Engineer: A binder has to displace water from a protein surface that mixes greasy and charged side chains, without burying a charge that lacks a partner. Here that surface belongs to the type-1 glutamine amidotransferase domain of the human multifunctional protein CAD, and the design is a 63-residue minibinder.

The target sequence is: RILALDCGLKYNQIRCLCQRGAEVTVVPWDHALDSQEYEGLFLSNGPGDPASYPSVVSTLSRVLSEPNPRPVFGICLGHQLLALAIGAKTYKMRYGNRGHNQPCLLVGSGRCFLTSQNHGFAVETDSLPADWAPLFTNANDGSNEGIVHNSLPFFSVQFHPEHQAGPSDMELLFDIFLETVKEATAG

The starting binder is: RMTPAEVAFKAVKQHPDDLEAGERAVLEEARRLGGYSDEDVERMLTLLLLMHERLPPWIRRRQ

Folding the sequences together gives this model.
Amino acid sequence: RILALDCGLKYNQIRCLCQRGAEVTVVPWDHALDSQEYEGLFLSNGPGDPASYPSVVSTLSRVLSEPNPRPVFGICLGHQLLALAIGAKTYKMRYGNRGHNQPCLLVGSGRCFLTSQNHGFAVETDSLPADWAPLFTNANDGSNEGIVHNSLPFFSVQFHPEHQAGPSDMELLFDIFLETVKEATAG
Amino acid sequence: RMTPAEVAFKAVKQHPDDLEAGERAVLEEARRLGGYSDEDVERMLTLLLLMHERLPPWIRRRQ
């Protein structure tokens, strides 16, 4: 059971989750999460400055602090909201990153993946808390394209894995999220 | 029939600290089960790489 927090959710994100067997419940961005039974939390894309969603940021901070936290996966705006919820900062990019063939490096691996990006805000990598790390970096401008927690099942990406951007298939990140949810519930 | 993701997750749990052994396990399982395209196998190997290279140990270990 996946709870999807809708800040402007696109059909393709629902499709990616449902195609992989997830039961998706979509809730408004201002919904009280403590009244819901779910096994994983999905944070959707959406418009505008992530700082305009302070109630979402507050709710996420509480969810992430739960003693047995459930897996969390965020995309685009959801990635930025997750970053704010952990105490990191975002900034407005001068030009933004927009395109279907934006190269992203998996940090530390040297592996490059082509991604679809459409964002004007980014997470400030140097503001990440010590228990979080950058996951992806844009190979062209060095901006953050993902974050991951060192020990808890939280991660997010700035790019849009639901849109194919050439030979690389980043939809597999949905597979990683849902298998992580299955592990947490089975265990 | 197992999805590419299920094959990759099985391999990472069998060989949580050995990427090459996981890759061999993926290739052997895909050949044994059959019916996987070259793209399916590449997807399996990419998933395995992501799970081994950067995602934290929580993805590779049971609680």
């Amino acid at each position: 059971r996946i709870l999807a927090l809708d800040c402007g959710l696109k059909y393709n994100q629902i499709r990616c989750l449902c195609q992989r067997g997830a039961e998706v419940t979509v809730v408004p961005w201002d919904h009280a999460l403590d009244s819901q039974e779910y096994e994983g939390l999905f944070l959707s894309n959406g418009p505008g400055d992530p700082a305009s969603y302070p109630s979402v940021v507050s709710t996420l901070s509480r969810v992430l602090s739960e003693p047995n936290p459930r897996p969390v996966f965020g995309i685009c705006l959801g990635h930025q909201l997750l970053a704010l919820a952990i105490g990191a900062k975002t900034y407005k990019m001068r030009y933004g990153n927009r395109g279907h063939n934006q190269p992203c490096l998996l940090v530390g691996s040297g592996r490059c993946f082509l991604t679809s990006q459409n964002h004007g805000f980014a997470v400030e990598t140097d503001s990440l808390p010590a228990d979080w790390a950058p996951l992806f970096t844009n190979a062209n401008d060095g901006s953050n394209e993902g974050i991951v927690h060192n020990s808890l099942p939280f991660f997010s990406v700035q790019f849009h894995p639901e849109h194919q951007a050439g030979p690389s298939d980043m939809e597999l990140l949905f597979d990683i999220f849902l298998e992580t949810v299955k592990e947490a519930t089975a265990g | 029939r197992m999805t590419p993701a299920e094959v990759a997750f099985k391999a990472v749990k069998q060989h949580p600290d050995d990427l090459e052994a996981g890759e061999r396990a993926v290739l052997e399982e895909a050949r044994r089960l059959g019916g996987y395209s070259d793209e399916d196998v590449e997807r399996m190997l990419t998933l395995l790489l992501l799970m081994h290279e950067r995602l934290p140990p929580w993805i590779r270990r049971r609680q």

Analyst: All structures and binding changes here are computed, and none is confirmed by measurement. Each step mutates the best binder so far, called the baseline. The starting design has no reliably predicted position on the target.

Engineer: What happens with Arg43 to Glu and Glu53 to Phe, in the binder's third helix?

Analyst: The pair is predicted to be tolerated, leaving the baseline unchanged. One mutation reverses a charge and the other trades an acid for an aromatic ring, but the binder still lacks a dependable placement.

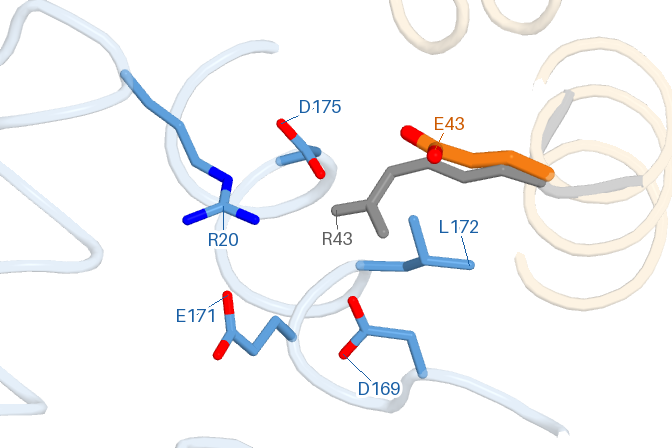
Binder Arg43 to Glu, old side chain gray and new orange, with target residues including Asp169, Glu171 and Leu172 in blue. Here and below, any dashes link polar atoms that lie close in one sampled model; only those that persist from model to model count as bonds in the text.

Engineer: And Arg43 to Glu with Ile59 to Val, further along that helix?

Analyst: That ranks worse and is dropped. Valine is smaller than isoleucine and less favorable in a helix, which might matter, but there are no trustworthy contacts to consult.

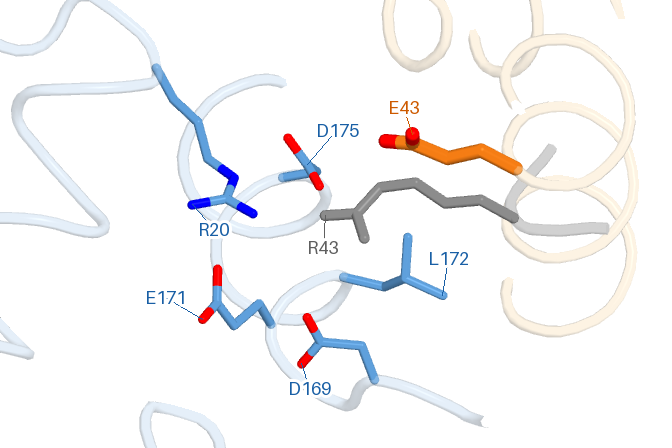
Binder Arg43 to Glu, with target Arg20, Asp169, Leu172 and Asp175.

Engineer: What about Lys13 to Tyr in the first helix and Leu49 to Glu in the third?

Analyst: Predicted affinity holds about level, so the baseline stays. The binder becomes more negative without settling on a site.

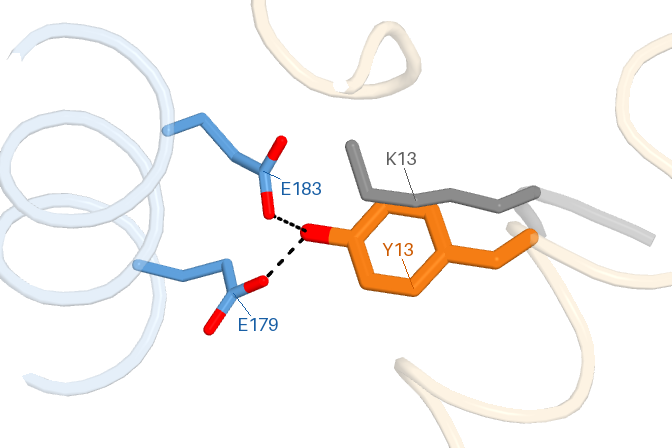
Binder Lys13 to Tyr, with target Glu179 and Glu183.

Engineer: How do Leu47 to Tyr and Leu50 to Trp fare?

Analyst: They are predicted to impair binding. These positions lie one turn apart on the third helix, so two bulky rings could crowd that face, though the placement is too uncertain to tell.

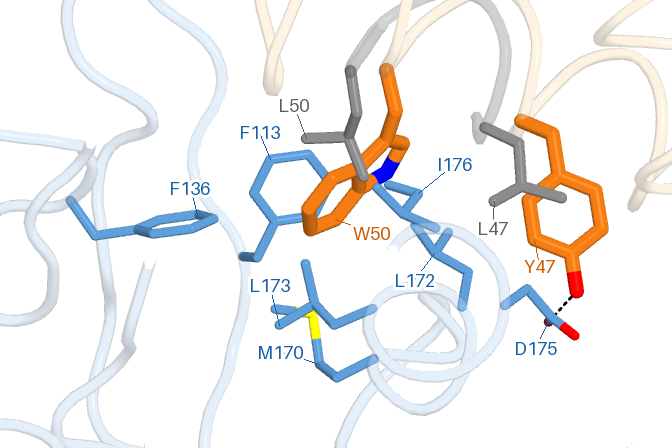
Binder Leu50 to Trp and Leu47 to Tyr, with target Phe113, Phe136, Leu172 and Ile176.

Engineer: Suppose the mutations are Leu47 to Lys and Glu53 to Lys.

Analyst: Predicted affinity falls. The third helix gains positive charge and loses a hydrophobic side chain, and with no credible complex, neither change can be singled out.

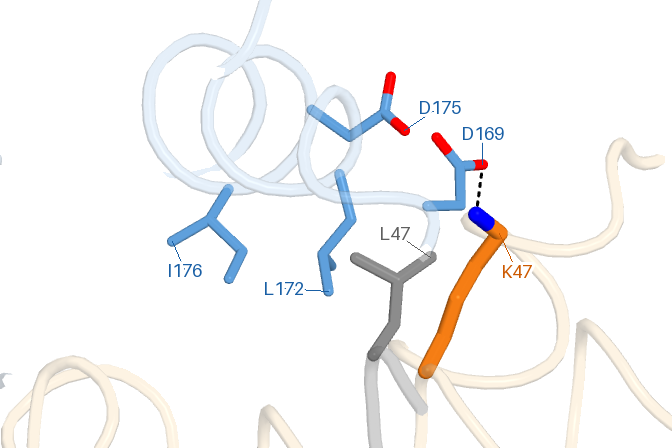
Binder Leu47 to Lys, with target Asp169, Leu172, Asp175 and Ile176.

Engineer: What does Arg43 to Glu do alongside Pro56 to Arg?

Analyst: It ranks about the same and is not kept. Replacing proline restores a backbone hydrogen-bond donor in the third helix, yet the docking remains unresolved.

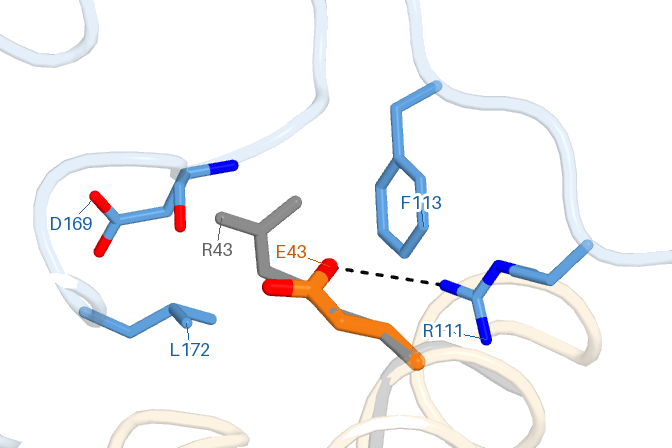
Binder Arg43 to Glu, the old binder laid onto the new pose, with target Arg111, Phe113, Asp169 and Leu172.

Engineer: And Arg43 to Trp, Leu50 to Val and Trp58 to Thr together?

Analyst: That step is predicted to be damaging. Two hydrophobic side chains in the third helix shrink to beta-branched ones, which might cost both packing surface and helix stability. No reliable interface supports that inference.

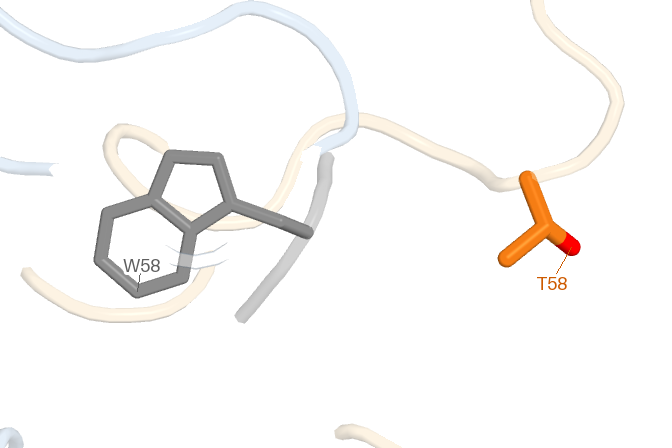
Binder Trp58 to Thr, the old binder laid onto the new pose, with no target residue close enough to draw.

Engineer: What of Ala5 to Lys and Phe9 to His in the first helix, plus Leu47 to Tyr?

Analyst: The design ranks worse, again without a clear placement. All three steps replacing binder Leu47 have lost ground, which suggests that leucine is useful, although each includes other mutations.

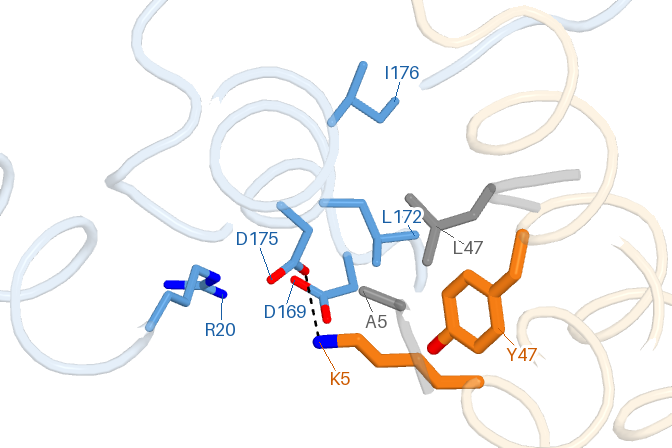
Binder Leu47 to Tyr and Ala5 to Lys, with target Asp169, Leu172, Asp175 and Ile176.

Engineer: How about Phe9 to Met, Thr46 to Glu and Pro56 to Arg?

Analyst: They are predicted to be tolerated, with no gain. A flexible side chain replaces a ring in the first helix, and the third acquires two opposite charges, but where the binder sits is still unclear.

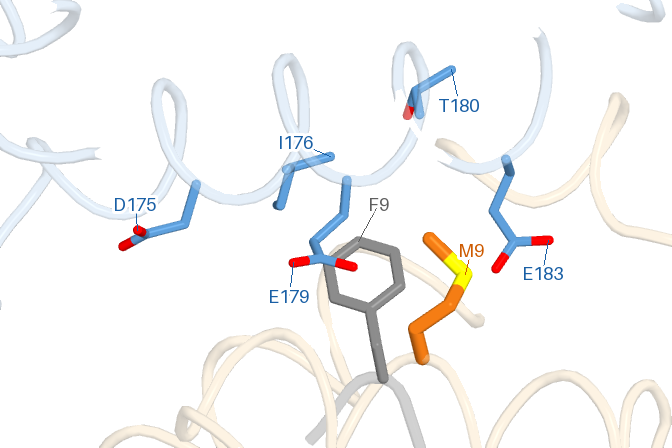
Binder Phe9 to Met, with target Ile176, Glu179 and Glu183.

Engineer: What follows from Phe9 to Gly with Trp58 to Phe?

Analyst: Predicted affinity hardly moves, and the starting design remains the baseline. One aromatic side chain disappears and another shrinks. Since neither design docks convincingly, this says little about what a formed interface would need.

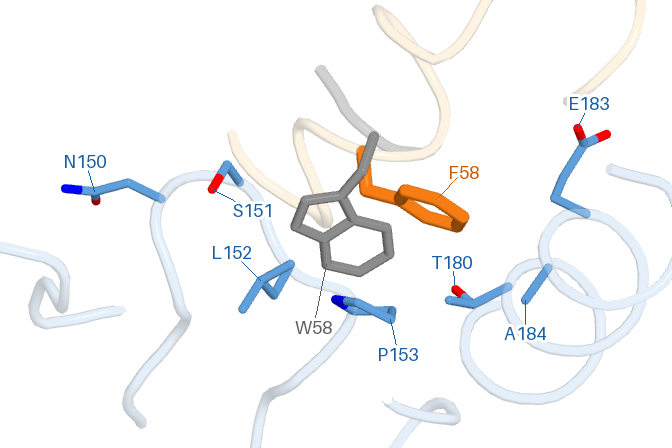
Binder Trp58 to Phe, with target Leu152, Pro153, Thr180 and Ala184.

Engineer: What about Arg1 to Gln at the binder's tip and Arg54 to Ile in the third helix?

Analyst: This ranks far better and becomes the baseline. The binder now has a well-defined modelled position, with its Ile54 against target Leu135, Phe155 and Ile176, a hydrophobic patch where strands meet a helix. Arginine would bring a charge there that is costly to strip of water, whereas isoleucine matches the nonpolar surface. Binder Gln1 makes no lasting contact, so Ile54 is the likelier explanation, but the mutations are not tested separately.

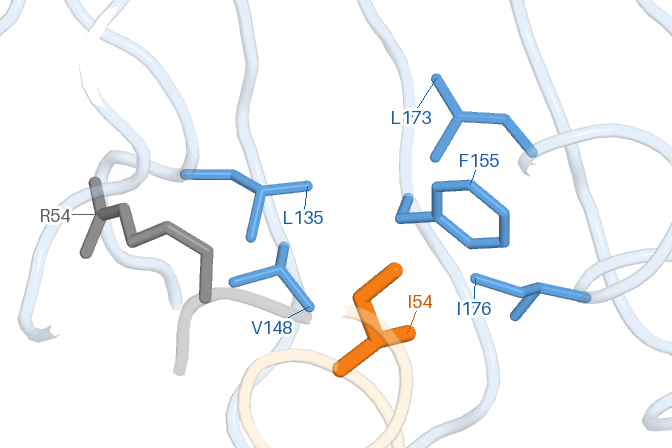
Binder Arg54 to Ile, the old binder laid onto the new pose, with target Leu135, Phe155 and Ile176.

Engineer: From that baseline, what do Ile54 to Phe and Arg62 to Tyr do?

Analyst: They are predicted to impair binding and are discarded. Binder Phe54 touches the same three target residues and reaches Val148 too. At the end of the third helix, binder Arg62 has a salt bridge to target Glu183 and a hydrogen bond to its backbone, while tyrosine loses both and only grazes target Leu152.

Contacts shift elsewhere too: binder Leu50 leaves target Phe136, for example, while binder Trp58 gains a hydrogen bond to the backbone of target Leu152. The cost could come from the lost polar anchor, from the larger ring displacing the helix, or from both.

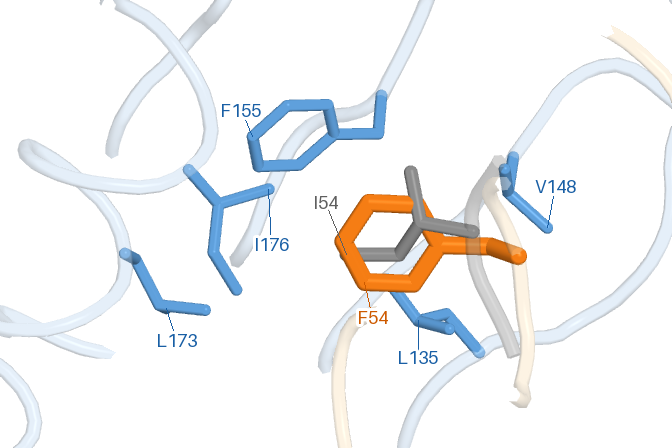
Binder Ile54 to Phe, with target Leu135, Val148, Phe155 and Ile176.

Engineer: And Arg43 to Glu with Thr46 to Ile, early in the third helix?

Analyst: Predicted affinity falls, so neither is kept. Before and after, both positions touch target Leu172, and position 46 also meets target Phe113. Elsewhere, binder Pro56 gains contacts, but the salt bridge from binder Glu6 to target Lys182 goes, as does the contact of binder Leu50 with target Phe136. Glutamate may be poorly suited near target Asp169, though it is tolerated in two earlier, unplaced designs. The local contacts do not settle the cause.

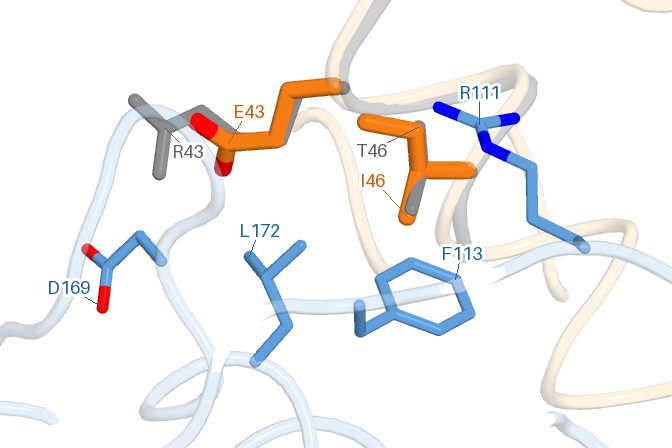
Binder Thr46 to Ile and Arg43 to Glu, with target Phe113, Asp169 and Leu172.

Engineer: In the first helix, how do Ala5 to Asn and Phe9 to Lys fare?

Analyst: They rank about level with the baseline, which stays. Binder Ala5 rests against target Asp175 and Glu179, whereas asparagine hydrogen-bonds to Asp175. Binder Phe9 lies against target Glu179 and Glu183, and lysine forms salt bridges with both. Meanwhile, binder Glu6 loses its bridge to target Lys182. Exposed polar pairs compete with water, so the new ones may only repay what is lost.

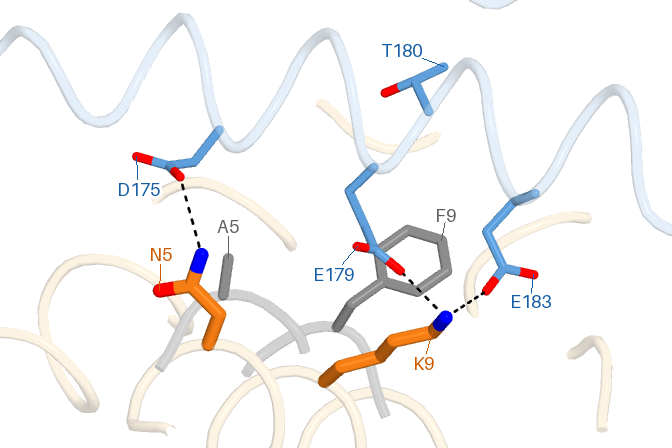
Binder Phe9 to Lys and Ala5 to Asn, with target Asp175, Glu179 and Glu183.

Engineer: What comes of Asp18 to Ser, Val41 to Ile and Pro57 to Gly?

Analyst: The combination is predicted to be advantageous, and all three carry forward. Binder positions 18, in a loop, and 41, in the third helix, have no persistent target contact before or after. Binder Pro57 presses on target Asn150, while glycine only brushes Asn150 and Ser151. Binder Arg61 now meets target Ser151 and Leu152. Removing the rigid proline may let the helix end settle against that target loop, although the other mutations could help through the binder's own fold.

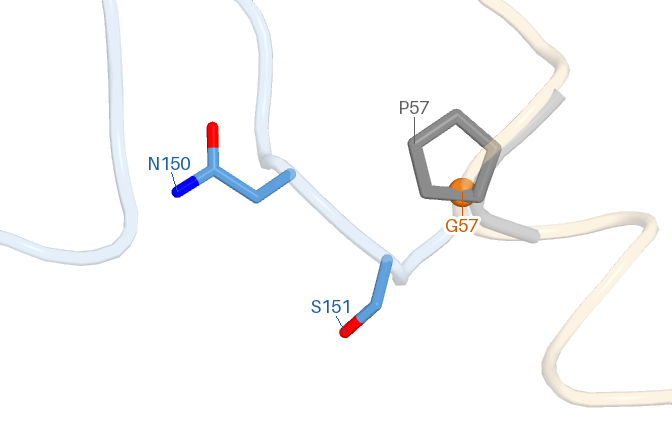
Binder Pro57 to Gly, with target Asn150 and Ser151.

Engineer: And Glu53 to His with Pro56 to Gly, both in the third helix?

Analyst: Predicted affinity rises, making this the baseline. Binder Glu53 touches target Leu106, and histidine keeps that contact while extending to Gly108 and Ser109 in the adjoining loop. Binder position 56 has no stable contact either way, but its neighbor Leu55 now reaches target Ile176. A largely neutral ring may suit the patch's edge better than an acid, and losing proline may let the helix adjust. Their shares cannot be separated.

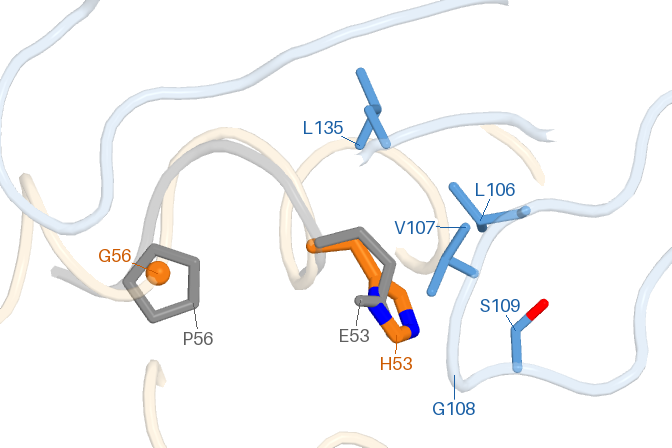
Binder Glu53 to His and Pro56 to Gly, with target Leu106, Gly108 and Ser109.

Engineer: What about Phe9 to Met, His53 to Phe and Arg61 to Asn?

Analyst: They are predicted to be tolerated, but do not replace the baseline. Binder Phe53 covers the same target residues as histidine, suggesting that either ring fits. Binder Met9 keeps target Glu179 but loses Glu183. Binder Asn61 still touches target Ser151, without arginine's hydrogen bond or its contact with Leu152. Among other shifts, binder Met51 gains target Glu179 and binder Arg62 loses its hydrogen bond to the target backbone. The contacts do not clearly explain why these losses cost so little.

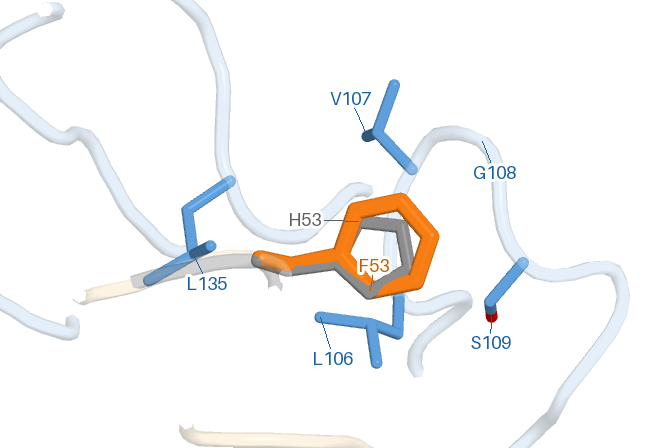
Binder His53 to Phe, with target Leu106, Gly108 and Ser109.

Engineer: Which design is best overall?

Analyst: The one carrying Arg1 to Gln, Asp18 to Ser, Val41 to Ile, Glu53 to His, Arg54 to Ile, Pro56 to Gly and Pro57 to Gly. It ranks far better than the start and has a confidently predicted interface.

Its sequence is: QMTPAEVAFKAVKQHPDSLEAGERAVLEEARRLGGYSDEDIERMLTLLLLMHHILGGWIRRRQ

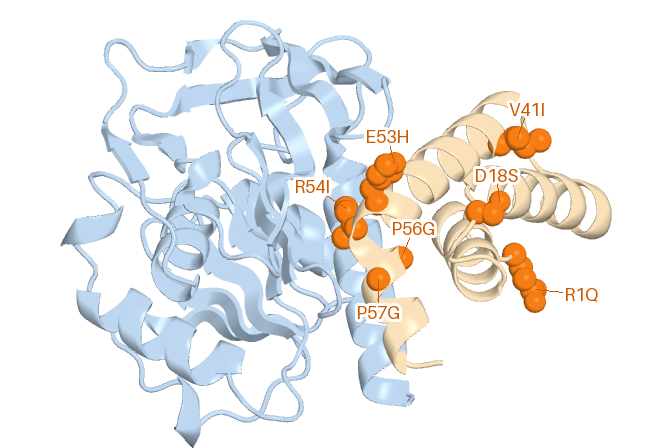
The whole final complex, target pale blue and binder pale orange, with side chains that differ from the start as orange spheres.

Engineer: So what does this target want from a binder?

Analyst: The predictions favor a hydrophobic stripe along the binder's third helix. Its Ile54 meets target Leu135, Phe155 and Ile176, its Leu50 spans target Leu106, Phe113, Phe136, Leu172 and Ile176, and its Leu47, Met51 and Leu55 also gather around Ile176. Rings fit the edges, with histidine or phenylalanine at binder position 53, and binder Trp58 between the target's helix and the loop around Leu152.

Around that stripe, the model pairs opposite charges: binder Arg43 with target Asp169, binder Lys13 and Arg62 with target Glu183, and binder Glu6 with target Lys182. Binder position 9 accepts varied side chains, and adding salt bridges there brings no evident gain.

On the binder, the predictions argue against a charge at 54, prolines at 56 and 57, replacing Leu47 or Leu50, and enlarging Ile54 while giving up Arg62. Each caution rests on combined mutations, so the overall pattern is better supported than any single residue choice.